# A nanobody against an MPN domain-containing protein

The target is an archaeal MPN domain-containing protein.

Target sequence: MSWKIKKNVLDSILAFSKSFYPNEFSALLFCDLDTHVIKDIYFLPGTYSNDHSAYLRLDLAPMSLSLVGSIHSHPTGKGKPSLADLNFFSSKDINIITYFPFCLDCYECYNSKGEKISLEIVD

Starting nanobody, numbered sequentially like the target: EVQLVESGGGLVQAGDSLRLSCTASGRISIPAQFAWFRQAPGKEREFVSVIVWLIGTPDYADSVRGRFSISADSAKNTVYLQMNSLKPEDTAVYYCAVNTYGRISFEAREELYDHWGQGTQVTVSS

The two are predicted to dock like this:
């Protein structure tokens, strides 16, 4: 099964990655349960580097079945996952690494085993 | 606590333009997402437009695409809705809404927003 993502969600991920540079941007990916299209992101606490009230409101999202993945940005080292990344990926079906300079094709996708997978962009 | 105050509504004729403003008071956590919804008499409240705070990515309902434009001024904690080529069917109470808990979604669902303004009336006469 190939994963799909809404174009405006992917564009936002890249724009936030660029805005947070040189700090890392991190978020969770949620899909539509019927279409399996990634349609929502939720920011992780480390993403709110300038404010201390940041937290993820999981009680406001469809429960864990729609949580399918993660995204984080690399300010250096392009899209290759670290050992820590691989450990984090192991619980998620799709993991996106965006990388500097965060151009439209500056990302890579990985499954829970750290193997590259494809991502289809949909409207 | 975030409070939203809409302004800029009024009575205009078909073809006219109006600009609505939504000013947030209080602290807005980053990231945030602002939207405009509207409710015509006897109808359900419907999505109009959304903007992702700080990165400025907009989206629009099909009924207003090309006529309405959403923008933000983060220095003023204000979101704008520029409404051009107004039609009688645009008559509604317009509400500003924000989600401040870190969720970004372009779906046209009211449940995505945790704070709402009291609304501003827009009336377009033929």
């Amino acid at each position: 099964m190939s994963w799909k993502i809404k174009k405006n969600v992917l564009d936002s991920i890249l724009a936030f990655s660029k805005s947070f540079y040189p700090n890392e941007f991190s978020a969770l990916l949620f899909c539509d349960l019927d279409t399996h299209v990634i349609k929502d992101i939720y920011f992780l606490p480390g993403t709110y580097s300038n404010d201390h009230s940041a937290y993820l409101r999981l009680d406001l999202a469809p429960m864990s079945l729609s949580l399918v993945g993660s995204i984080h940005s690399h300010p250096t080292g392009k899209g290759k996952p670290s050992l820590a990344d691989l450990n984090f990926f192991s619980s998620k079906d799709i993991n996106i690494i965006t990388y500097f300079p965060f151009c439209l094709d500056c990302y890579e996708c990985y499954n829970s085993k750290g193997e590259k997978i494809s991502l289809e962009i949909v409207d | 606590e975030v409070q939203l105050v809409e302004s800029g509504g009024g009575l205009v004729q078909a073809g006219d333009s109006l600009r609505l403003s939504c000013t947030a008071s209080g602290r807005i956590s980053i990231p945030a997402q602002f939207a405009w919804f509207r409710q015509a008499p006897g109808k359900e409240r419907e999505f109009v437009s959304v903007i992702v705070w700080l990165i400025g990515t907009p989206d629009y309902a099909d009924s207003v695409r090309g006529r309405f434009s959403i923008s933000a001024d983060s220095a003023k904690n204000t979101v704008y809705l520029q409404m051009n080529s107004l039609k009688p069917e645009d008559t509604a109470v317009y509400y500003c809404a924000v989600n401040t808990y870190g969720r970004i979604s372009f779906e046209a669902r009211e449940e995505l927003y945790d704070h709402w303004g009291q609304g501003t009336q827009v009336t377009v006469s033929s």

All structures and effects on binding described here are computed predictions rather than measurements.

## Ile30 to Asp, Ile104 to Val, Ser105 to Ala, Phe106 to Ile

Were the binder to take on these four mutations, the predicted result would be a large loss of binding. The original CDR3 grips the target: Ile104 lies against Ile41 and Phe43, Ser105 hydrogen-bonds to Asp40, and Phe106 covers Asn8 and Val9. Ile30, in CDR1, only grazes target Tyr48. The variant has no reliable pose, plausibly because three neighbouring CDR3 contacts are disturbed together.

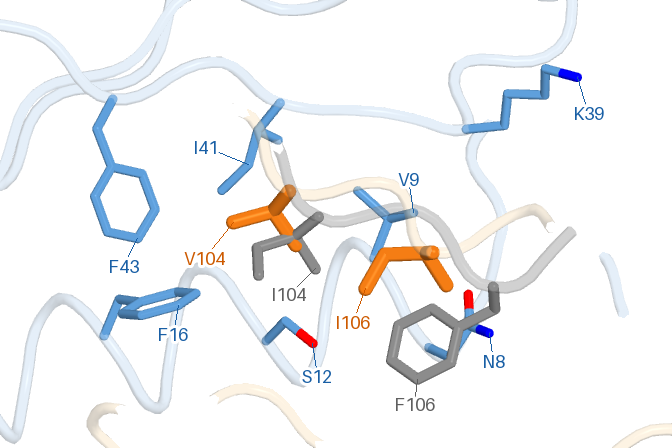
Phe106 to Ile and Ile104 to Val near target Asn8, Val9, Ile41 and Phe43, with old side chains gray, new ones orange and target residues blue. Throughout, dashed lines are the polar contacts of just the one model drawn; the discussion ignores those that don't recur across predictions.

## Pro31 to Ile, Glu107 to Trp

With Pro31 to Ile and Glu107 to Trp, predicted affinity falls far below that of the starting design. Pro31 rests on target Phe16 and Phe43, while Glu107 in CDR3 forms a salt bridge with target Lys39. Tryptophan cannot replace that charge pairing, but the variant cannot be placed confidently and either mutation could be responsible.

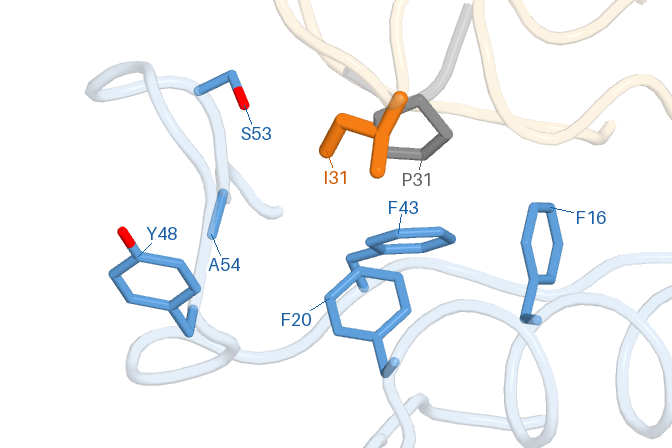
Pro31 to Ile beside target Phe16, Phe43 and Tyr48.

## Trp53 to Leu, Gly102 to Tyr

Predicted affinity for the Trp53 to Leu, Gly102 to Tyr variant stays about the same. Tyr102 keeps glycine's backbone hydrogen bond to target Phe43 and adds side-chain packing there, while CDR2 position 53 loses its faint contact with target Phe16. Binder Leu54 gains Phe16, but Ile104 leaves Phe43 and Phe106 leaves Val9. Gains and losses may cancel, and the starting design stays.

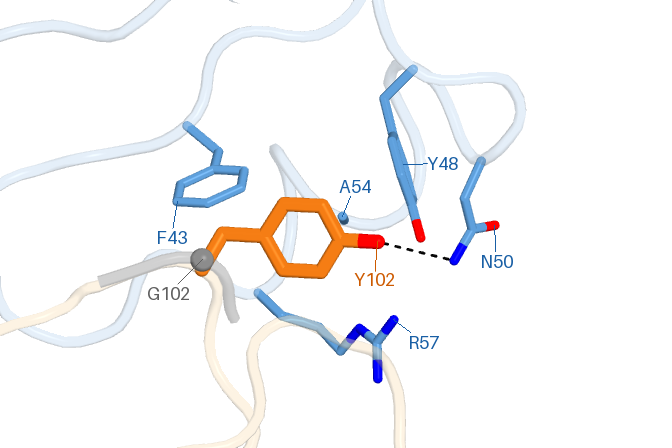
Gly102 to Tyr near target Phe43, Tyr48 and Arg57.

## Ile55 to Val, Tyr101 to Arg

If Ile55 to Val and Tyr101 to Arg are introduced, binding is predicted to improve. In CDR2, the shorter valine keeps target Ala15 and Phe16 but releases Ser12, which now hydrogen-bonds to binder Thr57. Arg101 gives up tyrosine's packing on target Arg57 and Leu60, and binder Ile104 loses Phe43. These mostly lost contacts do not readily explain the gain. Both mutations are carried forward.

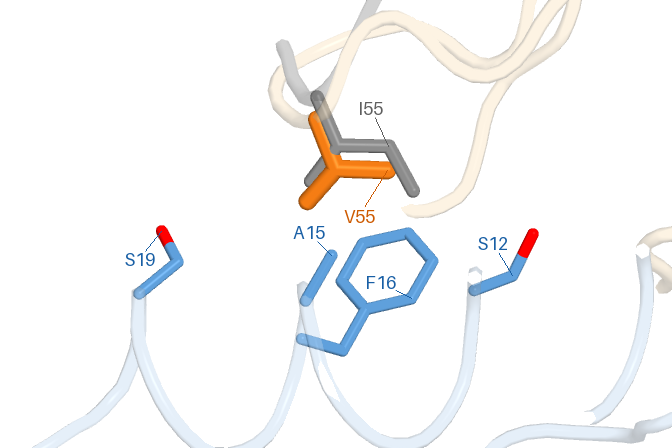
Ile55 to Val against target Ser12, Ala15 and Phe16.

## Ile30 to Val, Leu54 to Pro

Adding Ile30 to Val and Leu54 to Pro would bring a predicted loss of binding against the best design so far. Position 30 loses its light touch on target Phe20 and Tyr48. Pro54 brushes target Phe16, where leucine had no stable contact, and binder Pro31 gains packing on that ring. Proline may strain CDR2, but the cause is unclear, and neither mutation is kept.

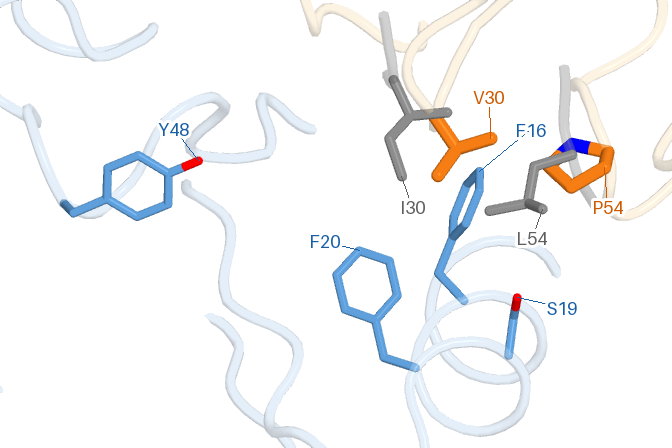
Ile30 to Val and Leu54 to Pro around target Phe16, Phe20 and Tyr48.

## Ile30 to Trp, Thr57 to Gly, Asp59 to Ala, Thr100 to Val

The computed verdict on these four mutations is a steep decline, with no dependable pose. They remove two CDR2 hydrogen bonds to the target's helix, from Thr57 to Ser12 and from Asp59 to Asn8. Tryptophan also adds bulk near target Phe20 and Tyr48, whereas Thr100 had no lasting contact to lose. The missing hydrogen bonds are a plausible cause, though not an isolated one.

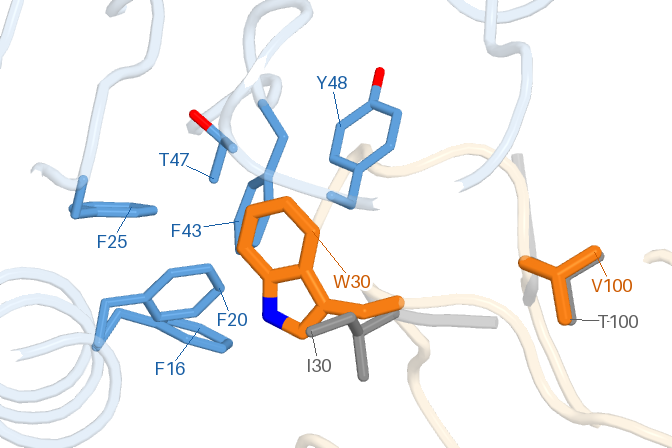
Ile30 to Trp and Thr100 to Val, laid onto the earlier design's pose near target Phe16, Phe20, Phe43 and Tyr48.

## Arg101 to Glu, Phe106 to Glu

Predicted affinity for the Arg101 to Glu, Phe106 to Glu variant drops sharply, and its placement becomes uncertain. Arg101 has no steady partner, but Phe106 covers target Asn8 and Val9. Putting a carboxylate against valine would sacrifice nonpolar packing and cost hydration, which makes position 106 the likelier culprit.

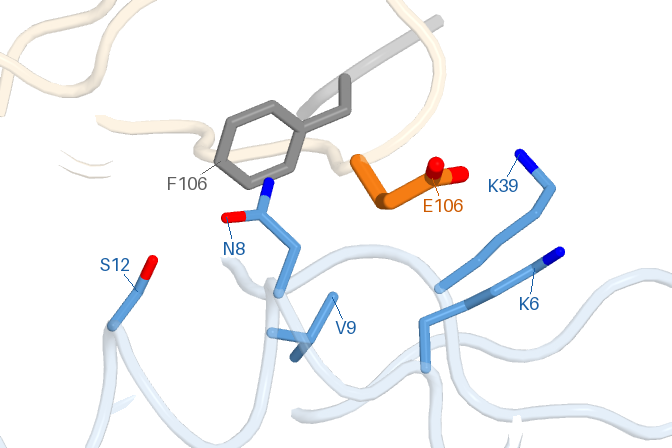
Phe106 to Glu near target Lys6, Asn8 and Val9.

## Trp53 to Thr, Asp59 to Leu

If Trp53 to Thr and Asp59 to Leu are introduced, binding is expected to weaken greatly, and no convincing pose remains. Trp53 only skims target Phe16 and was replaced earlier without an overall penalty. Suspicion therefore falls on Leu59, whose side chain cannot make aspartate's hydrogen bond to target Asn8.

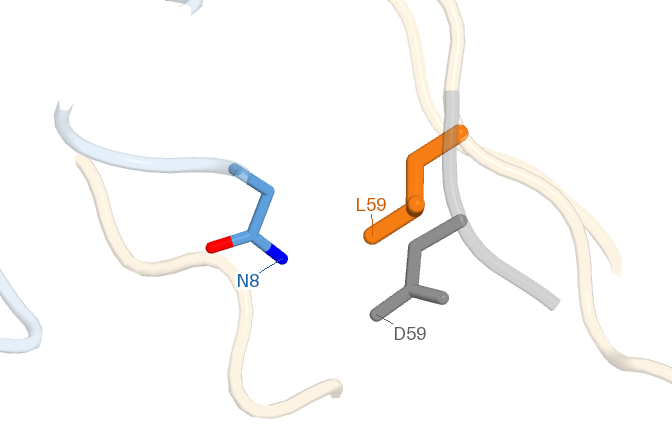
Asp59 to Leu beside target Asn8.

## Pro31 to Val, Ser105 to Thr

Were the binder to take on Pro31 to Val and Ser105 to Thr, predicted binding would hardly change. Val31 keeps target Phe43 but loses Tyr48. Thr105 preserves the hydroxyl and its hydrogen bond to target Asp40, adding some packing. The pose shifts, pairing binder Arg27 with target Asp51 and bringing binder Ile104 onto Phe16. The mutations appear tolerated but are not kept.

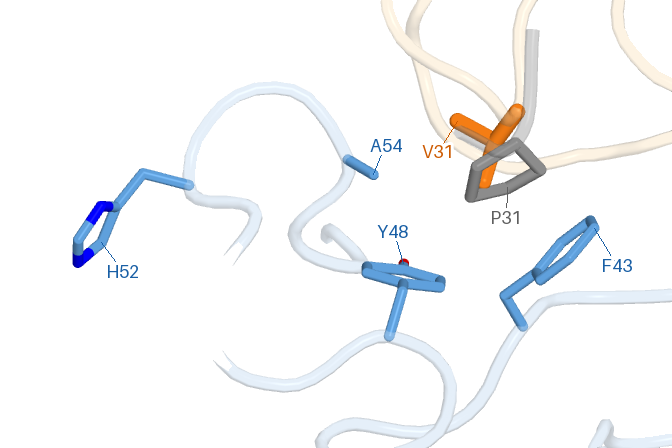
Pro31 to Val near target Phe43 and Tyr48.

## Ser105 to Ala, Phe106 to Asn

With Ser105 to Ala and Phe106 to Asn, predicted affinity lies far below the best design so far, and the pose is unresolved. Alanine lacks the hydroxyl that bonds to target Asp40, and the small, polar asparagine is a poor substitute for a ring over target Asn8 and Val9. Either loss could loosen CDR3.

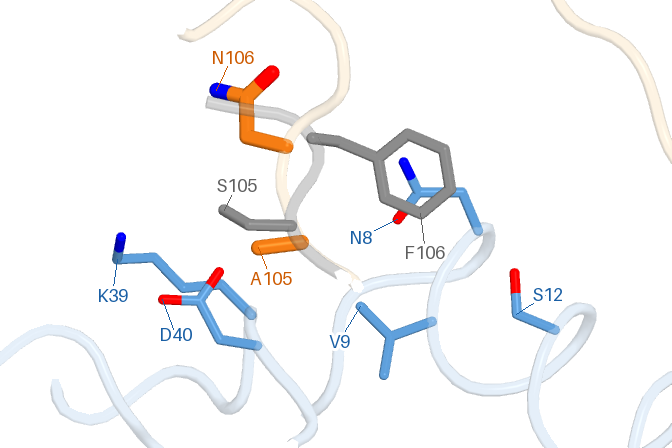
Phe106 to Asn and Ser105 to Ala near target Asn8, Val9 and Asp40.

## Thr57 to Val

Predicted affinity for the Thr57 to Val variant goes up. Threonine touches target Asn8 and hydrogen-bonds to Ser12. Valine, nearly the same shape with a methyl for the hydroxyl, fits against Asn8, Asp11 and Ser12. Close packing on this helix seems worth more than the hydrogen bond, even among polar residues. Val57 joins the best design so far.

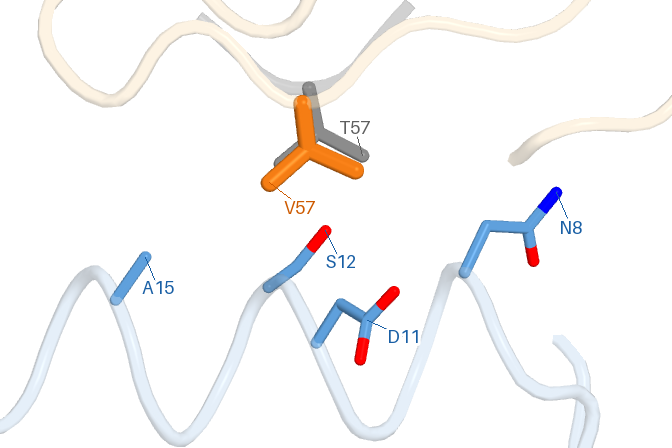
Thr57 to Val against target Asn8, Asp11 and Ser12.

## Arg27 to Asp

If Arg27 to Asp is introduced, predicted binding stays about the same. Neither side chain at this CDR1 position holds a steady contact, which probably explains why reversing the charge matters so little. Binder Ile30 gains packing on target Phe43 without evident benefit, and Arg27 stays.

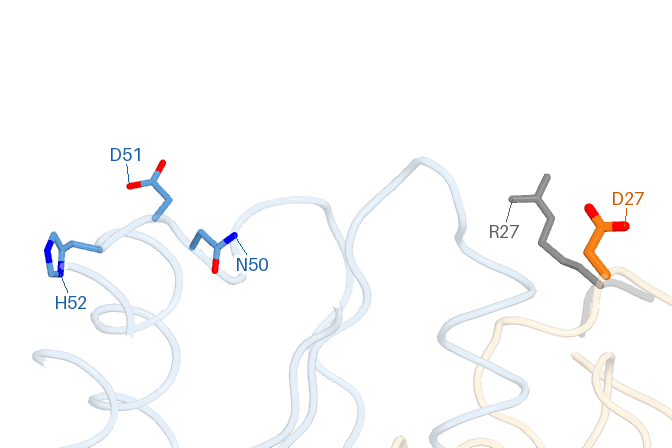
Arg27 to Asp near target Asn50, Asp51 and His52.

## Val57 to Thr, Asp59 to Leu

Were the binder to take on Val57 to Thr and Asp59 to Leu, the modelled result would be a severe loss of binding, with no trustworthy pose. The reversion gives up valine's fit on the target helix, but earlier designs dock with Thr57. Leu59, again removing the hydrogen bond to target Asn8, is the stronger suspect.

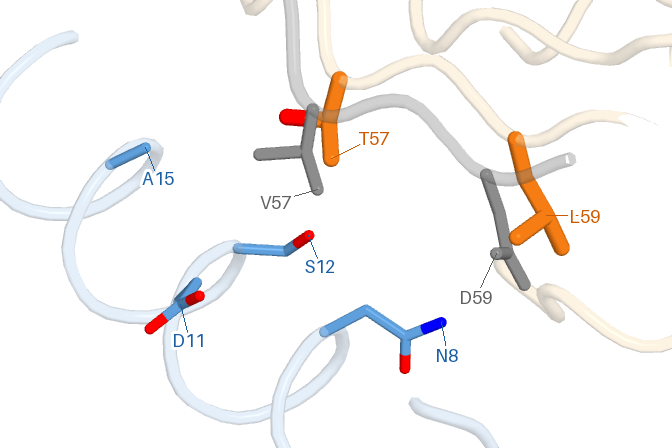
Val57 to Thr and Asp59 to Leu beside target Asn8, Asp11 and Ser12.

## Ser29 to Leu, Ile30 to Pro, Pro31 to Gly, Glu107 to Asp

The computed verdict on these four mutations is an improvement. In CDR1, Leu29 reaches target Tyr55, where serine had no stable contact. Pro30 trades packing on target Tyr48 for light contacts with Phe16, Phe20 and Phe43, and Gly31 only grazes Phe43. Asp107 preserves the salt bridge to target Lys39, still close to the like-charged Asp40.

Binder Leu54 and Ile104 both settle onto target Phe16, although Val57 leaves Asn8. Better coverage of the target's aromatic rings may explain the gain, but no single mutation can be credited. All four are carried forward.

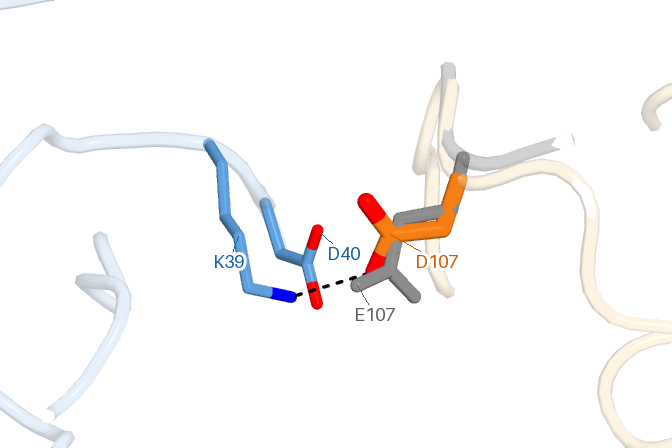
Glu107 to Asp beside target Lys39 and Asp40.

## Arg27 to Gln, Ile104 to Thr

Predicted affinity for the Arg27 to Gln, Ile104 to Thr variant plunges, and no clear pose emerges. Position 27 has no steady contact and has already tolerated aspartate. Ile104, however, nestles among target Phe16, Ile41 and Phe43 while bonding to the Ile41 backbone. Threonine probably underfills this hydrophobic site and buries a hydroxyl there.

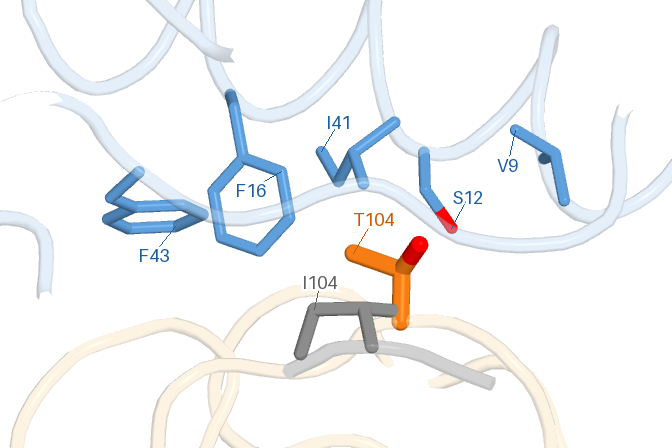
Ile104 to Thr among target Phe16, Ile41 and Phe43.

## Asp59 to Thr

If Asp59 to Thr is introduced, binding is predicted to weaken drastically, and the binder loses its defined pose. This lone mutation shows that position 59 matters. Threonine can form hydrogen bonds, but it apparently cannot reproduce the geometry or charge of aspartate's carboxylate at target Asn8. Asp59 stays.

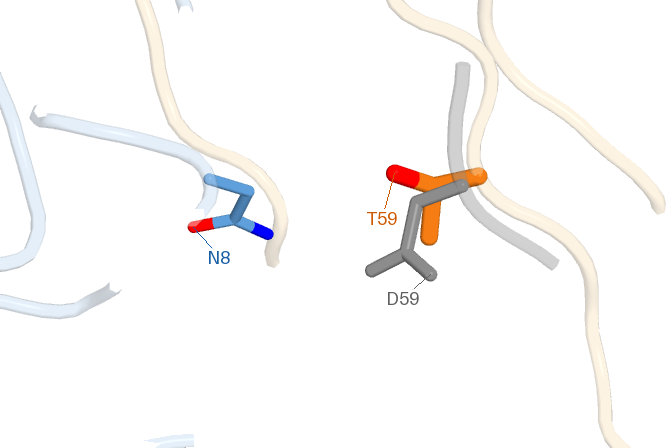
Asp59 to Thr beside target Asn8.

## What the predictions favor

The best design overall carries Leu29, Pro30, Gly31, Val55, Val57, Arg101 and Asp107. Its predicted binding is far better than the start's, with moderate confidence in the interface.

Final sequence: EVQLVESGGGLVQAGDSLRLSCTASGRILPGAQFAWFRQAPGKEREFVSVIVWLVGVPDYADSVRGRFSISADSAKNTVYLQMNSLKPEDTAVYYCAVNTRGRISFDAREELYDHWGQGTQVTVSS

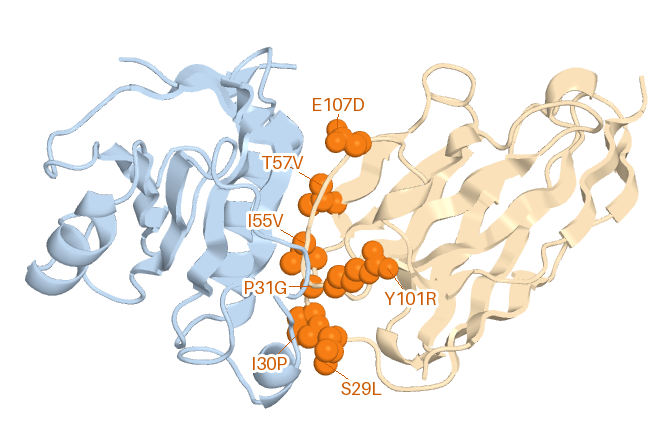
The final complex, with the target pale blue, the binder pale orange and side chains that differ from the start as orange spheres.

Along the target's strand, the predictions favor backbone hydrogen bonds from binder positions 102 and 104 to Phe43 and Ile41. Target Asp40 pairs with binder Arg103 and a hydroxyl at 105, while target Lys39 takes an acid at 107. Isoleucine at 104 fills the hydrophobic site beside target Phe16, and phenylalanine at 106 covers Asn8 and Val9.

On the target's helices, they favor aspartate at binder position 59 for Asn8 and valine at 57 for Asp11 and Ser12. Aliphatic side chains at 52, 54 and 55 cover target Phe16, and Leu29 meets target Tyr55.

The clearest thing to avoid is replacing Asp59. Smaller or polar residues at 104 and 106, and loss of the hydroxyl at 105 or the acid at 107, also look unfavorable, though each was tested only alongside other mutations.